Side-chain choices in a minibinder for a YfiR family protein

How can a small helical protein cover nonpolar side chains while accommodating the positive charges beside them? That is the problem posed by this site on a YfiR family protein from Alphaproteobacteria, where phenylalanines and leucines lie among lysines and arginines.

Target sequence: MAGGLLALAMALTLAGTAASPAVAAETLEAAVKATFLYKFIAFVSWPDSAFPDPSSPFVLCVEGPDPFGELLDRAVAGQSAAGRPITLWRAPRFEAGSGCHLLYSRSSPGRLRGAPVLTVTDGDSAVDTGAGAVVTFVLRDDRVRFIIDAAAAQDNHLTISSKLMSLAVAVRR

Starting minibinder, 74 residues: MKNYKKKAKSDDPDDLELELFGDIVEDLIEEVKDEEKKKEFEKILIEIYKQDVSDEEEFKNLAKLIVAVLEALN

Here is the predicted structure of the unmutated complex.
């Protein structure tokens, strides 16, 4: 009765000992989003022209305020995508020609429409129209889920696998 | 550890998501430098896989383990 539950409870207690319930929930959300950012890469195909050469890294960009901090650095450390090392860039603003392959931004990432960039944002932003981003994170039933804009992906010359499409809570056209 | 991991049943979305989270946790645990903590995390992951709980609860447990492992990488 209690043995497996107690062991799991001790493990969860150890996992949460550094934070209050509210901080733990924000940390959980940020950690899951950070790991989704690098895992999405396995389900998306970029055109060859997006990469300068066969050995160049996959560039993951975080624009503006960084909600992930070290969580994202830790999540991508030692990871590869499509046979490429993942490099993490942070700046107040990136442009279509900056070299990003994935861009997380809360500030109108739709402006990169047409560039071979997997644009990712958060839902519920009043200043973000929601238009233009390929992937939008949302919370459903206390889980991080996401919406895919298939038209935006097509405009950005990205192919999204049917597996990733099936994981999305909604696919917009 | 891999003997206890649930495999996705074909294209069921919930099974695919559970497999994805499990893969993420395993990848992160491999990066833990402290051998004692690494073994502890592996034991916890096995216990999560062994628990007879709903898929939603398993998701929550895996997500919480992700946080614990990421913080140990600090």
């Amino acid at each position: 009765m209690a043995g497996g539950l107690l062991a799991l409870a001790m493990a969860l207690t150890l996992a949460g000992t550094a934070a209050s319930p509210a901080v733990a929930a924000e940390t959980l959300e940020a950690a899951v989003k950070a790991t989704f950012l690098y895992k999405f890469i396995a389900f998306v195909s970029w055109p060859d022209s997006a990469f300068p050469d066969p050995s160049s890294p996959f560039v993951l960009c975080v624009e503006g305020p960084d909600p992930f901090g070290e969580l994202l650095d830790r999540a991508v450390a030692g990871q590869s995508a499509a046979g490429r090392p993942i490099t993490l860039w942070r700046a107040p603003r990136f442009e279509a020609g900056s070299g990003c392959h994935l861009l997380y931004s809360r500030s109108s990432p739709g402006r990169l429409r047409g560039a071979p960039v997997l644009t990712v944002t958060d839902g519920d932003s009043a200043v973000d129209t929601g238009a233009g981003a390929v992937v939008t994170f949302v919370l459903r039933d206390d889980r991080v889920r996401f919406i895919i804009d298939a038209a935006a992906a097509q405009d950005n010359h990205l192919t999204i696998s049917s597996k990733l499409m099936s994981l999305a809570v909604a696919v917009r056209r | 550890m891999k003997n206890y991991k649930k495999k996705a049943k074909s294209d069921d979305p919930d099974d695919l998501e559970l497999e994805l989270f499990g893969d993420i946790v395993e990848d992160l645990i491999e990066e833990v430098k402290d051998e004692e903590k690494k073994k502890e995390f592996e034991k916890i992951l096995i216990e999560i896989y062994k628990q007879d709980v709903s898929d939603e609860e398993e998701f929550k447990n895996l997500a919480k383990l992700i946080v614990a492992v990421l913080e140990a990488l600090n």

None of these binders has been made or assayed; all structures and outcomes are computed. Each mutant is built from and compared with the baseline, the best design so far.

Problem: What follows from changing leucine 20 to alanine in the binder's first helix?

Solution: Predicted affinity falls sharply, and the baseline stands. Leu20 rests against the target's Phe36, Lys39 and Phe43, whereas the mutant cannot be placed reliably. A lone methyl group is probably too small to cover this patch.

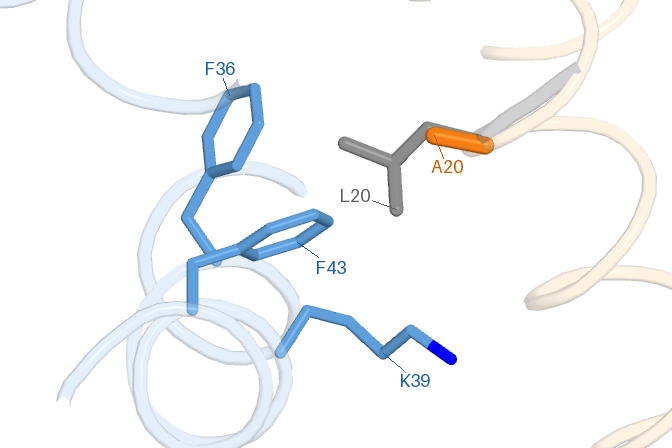
Leucine 20 to alanine, overlaid on the earlier pose, with the old side chain gray, the new one orange and target Phe36, Lys39 and Phe43 blue. In every panel, a dashed line is a polar contact in that particular model; some don't hold up in repeat predictions, and the text doesn't count them.

Problem: How does the binder respond to changing its last residue, asparagine 74, to glutamate?

Solution: By the model, it is much less likely to bind, so asparagine stays. Asn74 only grazes the target's Arg74, and the mutant has no dependable binding geometry. So faint a contact does not explain the loss.

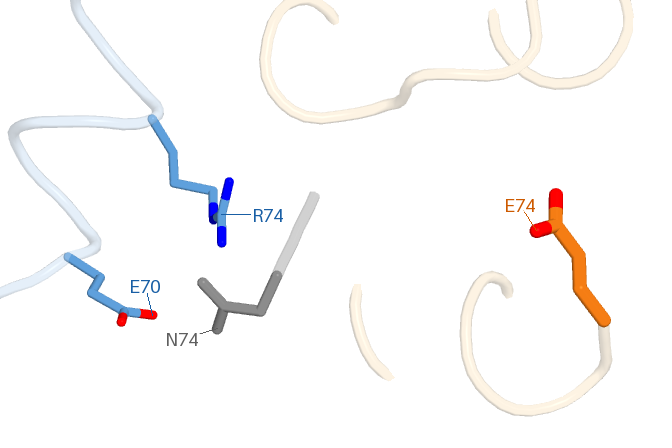
Asparagine 74 to glutamate, overlaid on the earlier pose near target Glu70 and Arg74.

Problem: In the binder's second helix, what does glutamate 40 to serine do?

Solution: It is predicted to be very harmful and is dropped. Glu40 has no lasting contact with the target, yet the mutant's placement becomes uncertain. The interface offers no clear reason.

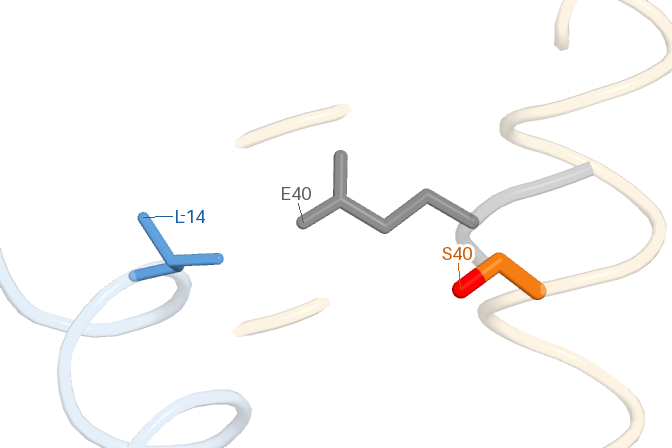
Glutamate 40 to serine, overlaid on the earlier pose near target Leu14.

Problem: What is the effect of leucine 73 to glutamine in the binder's tail?

Solution: The change is predicted to destabilize the complex severely, and leucine remains. Leu73 lies against the target's Arg74, while no convincing arrangement emerges with glutamine. A polar amide may be a poorer partner for arginine's hydrocarbon stem.

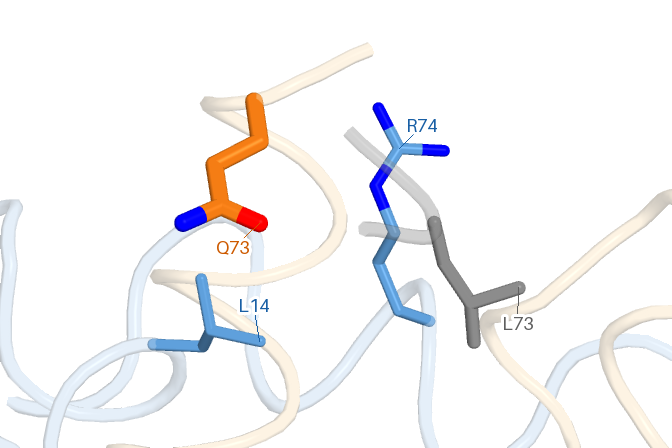
Leucine 73 to glutamine, overlaid on the earlier pose near target Leu14 and Arg74.

Problem: How does phenylalanine 59 to tyrosine, in the binder's third helix, fare?

Solution: Predicted affinity rises, and this mutant becomes the baseline. Both rings lean on the target's Arg143, but tyrosine adds a hydrogen bond to the backbone of target Val144. That extra polar anchor plausibly helps. Elsewhere, binder Lys64 replaces Ala63 against target Leu28, and binder Glu56 comes near the like-charged target Asp142.

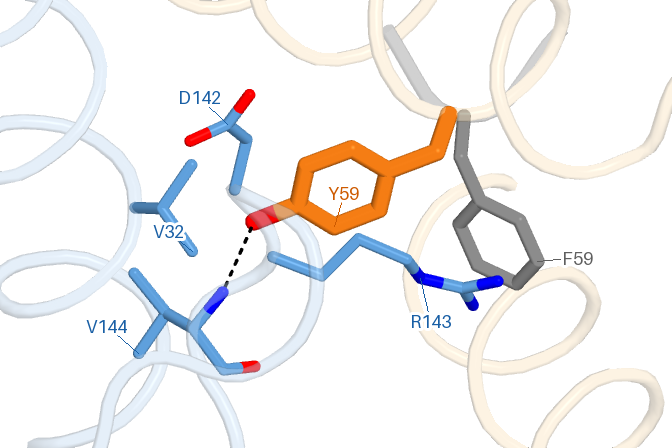
Phenylalanine 59 to tyrosine, with target Val32, Asp142, Arg143 and Val144.

Problem: Late in the binder's third helix, what comes of glutamate 71 to aspartate?

Solution: The model makes binding far less likely, so glutamate is retained. Glu71 has only light contact with the target's Arg74, while the shorter Asp71 forms a salt bridge with it. The contacts leave the loss unexplained, a reminder that a new salt bridge need not improve a design.

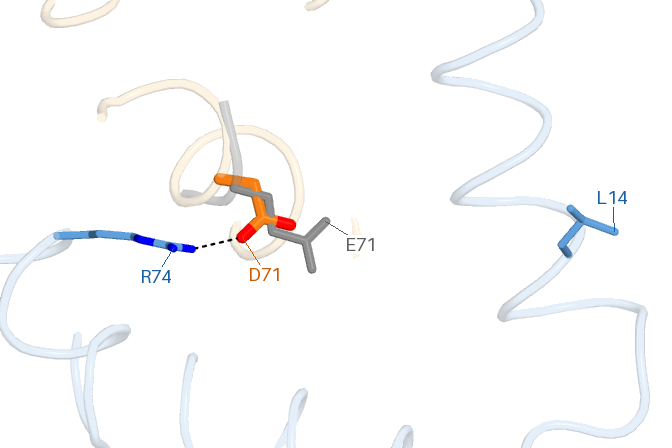
Glutamate 71 to aspartate, with target Leu14 and Arg74.

Problem: What happens on changing phenylalanine 21 to arginine in the binder's first helix?

Solution: A large drop in affinity is predicted, and the baseline holds. Phe21 sits against the target's Val32 and Phe36, but the arginine mutant finds no well-defined position. Burying a charge on this nonpolar surface is likely costly.

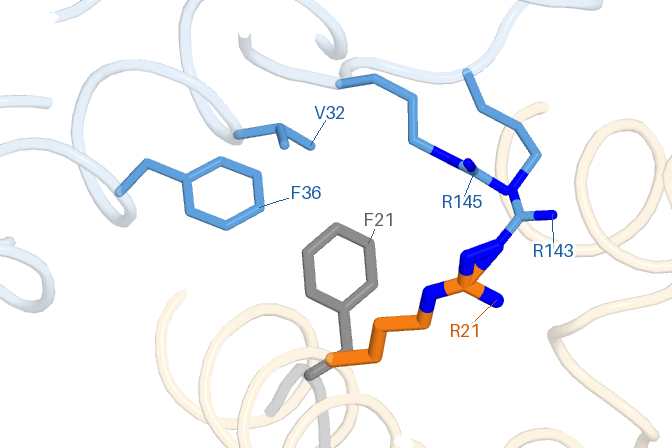
Phenylalanine 21 to arginine, with target Val32, Phe36, Arg143 and Arg145.

Problem: One turn along the same helix, what does isoleucine 24 to tryptophan do?

Solution: It is predicted to destabilize the complex greatly and is set aside. Ile24 fits against the target's Thr35 and Lys39; with tryptophan, the model cannot settle on a complex. The bulky indole may lack room here.

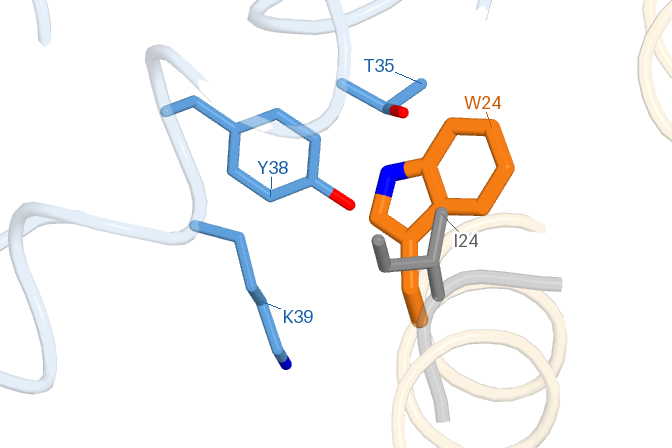
Isoleucine 24 to tryptophan, overlaid on the earlier pose near target Thr35, Tyr38 and Lys39.

Problem: What follows from changing leucine 20 to phenylalanine in the binder's first helix?

Solution: The mutant is more likely to bind, by the model, and Phe20 joins Tyr59 in the baseline. Where leucine meets the target's Phe36, Lys39 and Phe43, phenylalanine meets Phe43 and Leu167. Given the alanine result, a larger nonpolar surface seems to suit this patch. Binder Ile66 also gains contact with target Ala31, while binder Ile24 loses target Thr35.

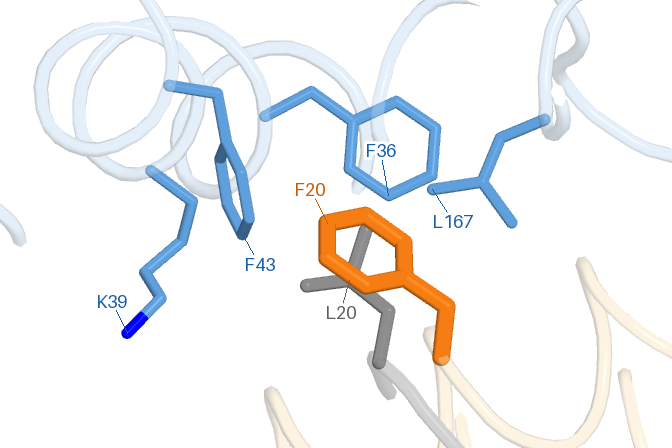
Leucine 20 to phenylalanine, with target Phe36, Lys39, Phe43 and Leu167.

Problem: Near the end of the binder's first helix, how does glutamate 31 to arginine fare?

Solution: It is predicted to be helpful and is carried forward. Glu31 touches and hydrogen-bonds to the target's Gln79. Arg31 still touches Gln79 but bonds instead to the backbone of target Arg74 and Ala75. Arginine is long and can donate hydrogen bonds to backbone carbonyls, which may explain its advantage.

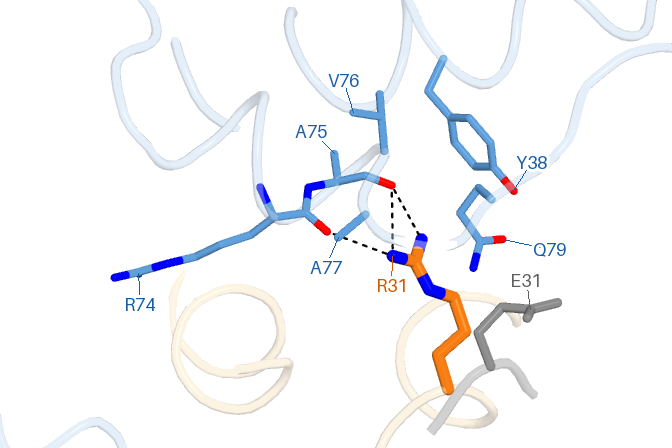
Glutamate 31 to arginine, with target residues including Tyr38, Arg74, Ala75 and Gln79.

Problem: What results from pairing leucine 18 to glutamine in the binder's first helix with tyrosine 59 to glutamate in its third?

Solution: Predicted affinity is about level, and neither change is kept. Position 18 only brushes the target's Arg143 either way. Glu59 stays against Arg143 and trades the hydrogen bond to target Val144 for a salt bridge with that arginine. One polar anchor may substitute for another, although the two changes cannot be judged separately.

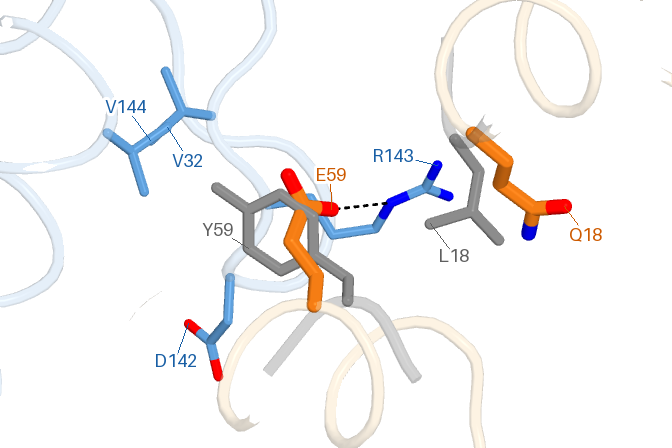
Leucine 18 to glutamine and tyrosine 59 to glutamate, with target Val32, Asp142, Arg143 and Val144.

Problem: What about leucine 70 to glutamate in the binder's third helix, together with asparagine 74 to tyrosine in its tail?

Solution: The pair is predicted to be highly harmful and is discarded. Leu70 nestles among the target's Ala31, Leu71, Arg74 and Ala75. Glu70 keeps only Arg74 of these and hydrogen-bonds to target Thr35, while binder Tyr74 makes fuller contact with Arg74 than asparagine does. Lost nonpolar contact is a plausible cause, but position 74 is also sensitive, so neither change can take sole blame.

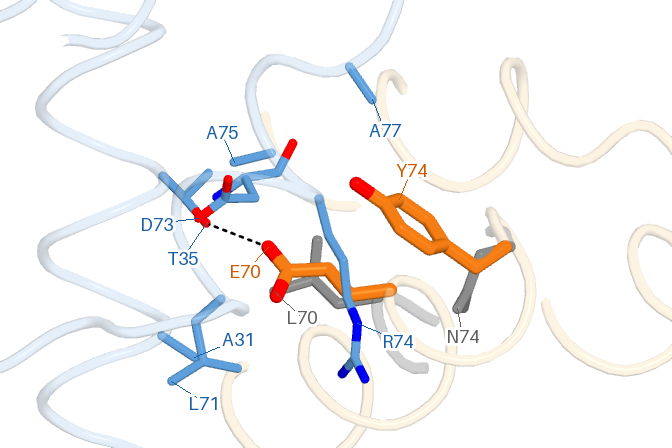
Leucine 70 to glutamate and asparagine 74 to tyrosine, with target residues including Ala31, Thr35, Leu71, Arg74 and Ala75.

Problem: What comes of combining phenylalanine 21 to methionine in the binder's first helix with aspartate 55 to proline at the start of its third?

Solution: Together they are predicted to stabilize the complex, and both enter the baseline. Met21 keeps contact with the target's Phe36 but not Val32, and neighboring binder Phe20 gains target Phe36 and Lys39. Position 55 scarcely reaches target Arg143 before or after. Flexible methionine may let Phe20 settle, and proline often suits the beginning of a helix, but the credit belongs to the pair.

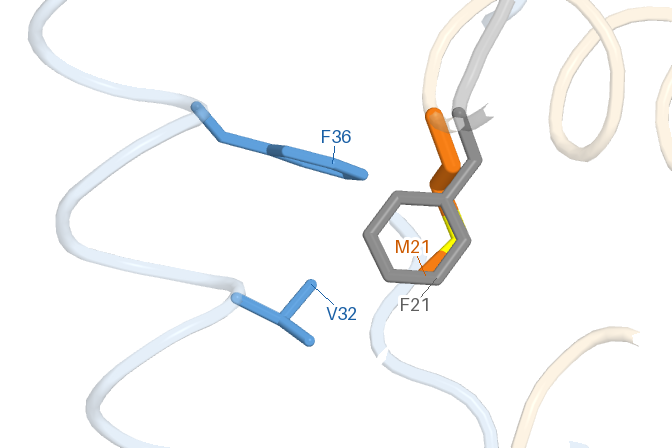
Phenylalanine 21 to methionine, with target Val32 and Phe36.

Problem: In a loop near the binder's amino terminus, what does lysine 7 to glutamate do?

Solution: It is predicted to be harmless but brings no clear gain, so lysine stays. Neither side chain holds a contact with the target, which probably explains why reversing the charge matters so little.

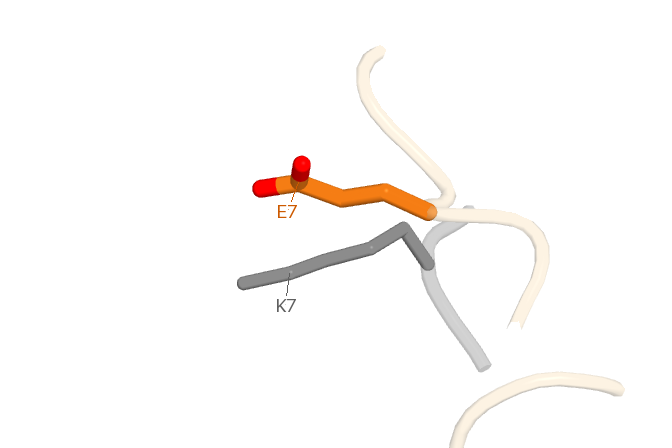
Lysine 7 to glutamate, with the old binder overlaid on the new pose and no target residue near enough to draw.

Problem: How does glutamate 71 to tyrosine, in the binder's third helix, fare?

Solution: By the model, the mutant is about as likely to bind, and the baseline is unchanged. Tyr71 preserves a backbone hydrogen bond to the target's Arg74 and also lies against target Glu70, Leu71 and Arg74. The added contact brings no evident benefit.

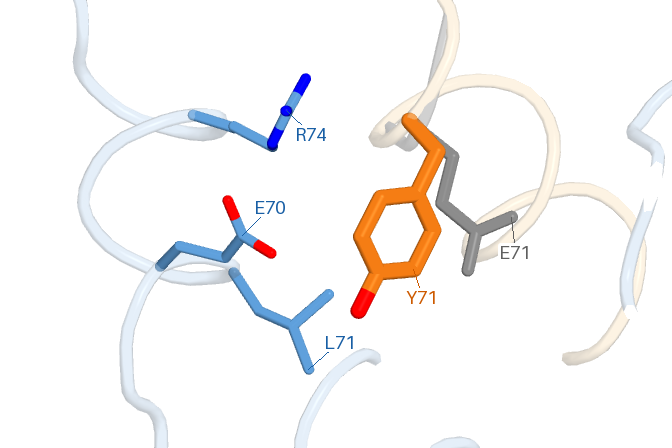
Glutamate 71 to tyrosine, with the old binder overlaid on the new pose near target Glu70, Leu71 and Arg74.

The best design in the series carries Phe20, Met21, Arg31, Pro55 and Tyr59. Its predicted affinity is far above that of the start, and its interface is modelled with confidence.

Final sequence: MKNYKKKAKSDDPDDLELEFMGDIVEDLIERVKDEEKKKEFEKILIEIYKQDVSPEEEYKNLAKLIVAVLEALN

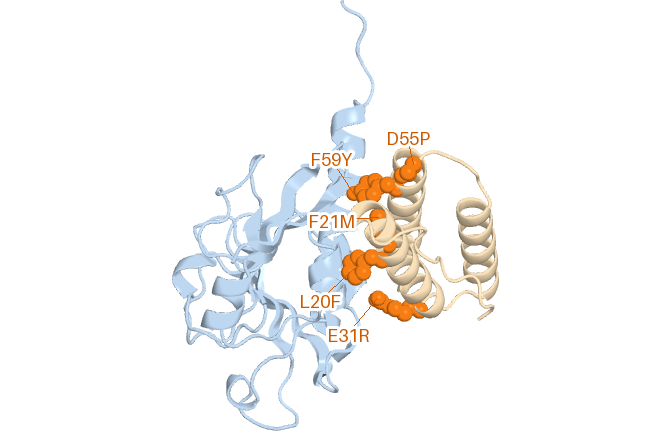
The final complex, with the target pale blue, the binder pale orange and side chains that differ from the start as orange spheres.

The predictions favor a binder that engages this target through its first and third helices. On the first, they favor an aromatic ring at position 20 against the target's Phe36, Phe40, Phe43 and Leu167, supported by a nonpolar residue at 21 and a moderately sized one at 24. Acidic residues border this core: binder Asp14 pairs with target Arg145, Glu17 with Arg143 and Arg145, Asp23 with Lys163, and Asp27 with Lys39. Binder position 31 favors a long hydrogen-bond donor that reaches the target backbone.

On the third helix, the model prefers a side chain at 59 that both rests on target Arg143 and makes a polar link. Binder Ala63, Lys64, Ile66 and Val67 cover the area around target Leu28 and Ala31, and nonpolar Leu70 sits by target Leu71 and Ala75. The predictions argue against alanine at binder position 20, arginine at 21, tryptophan at 24, glutamine at 73, and Glu70 combined with Tyr74. They also disfavor Ser40, Asp71 and Glu74 in the binder, for reasons the contacts do not reveal.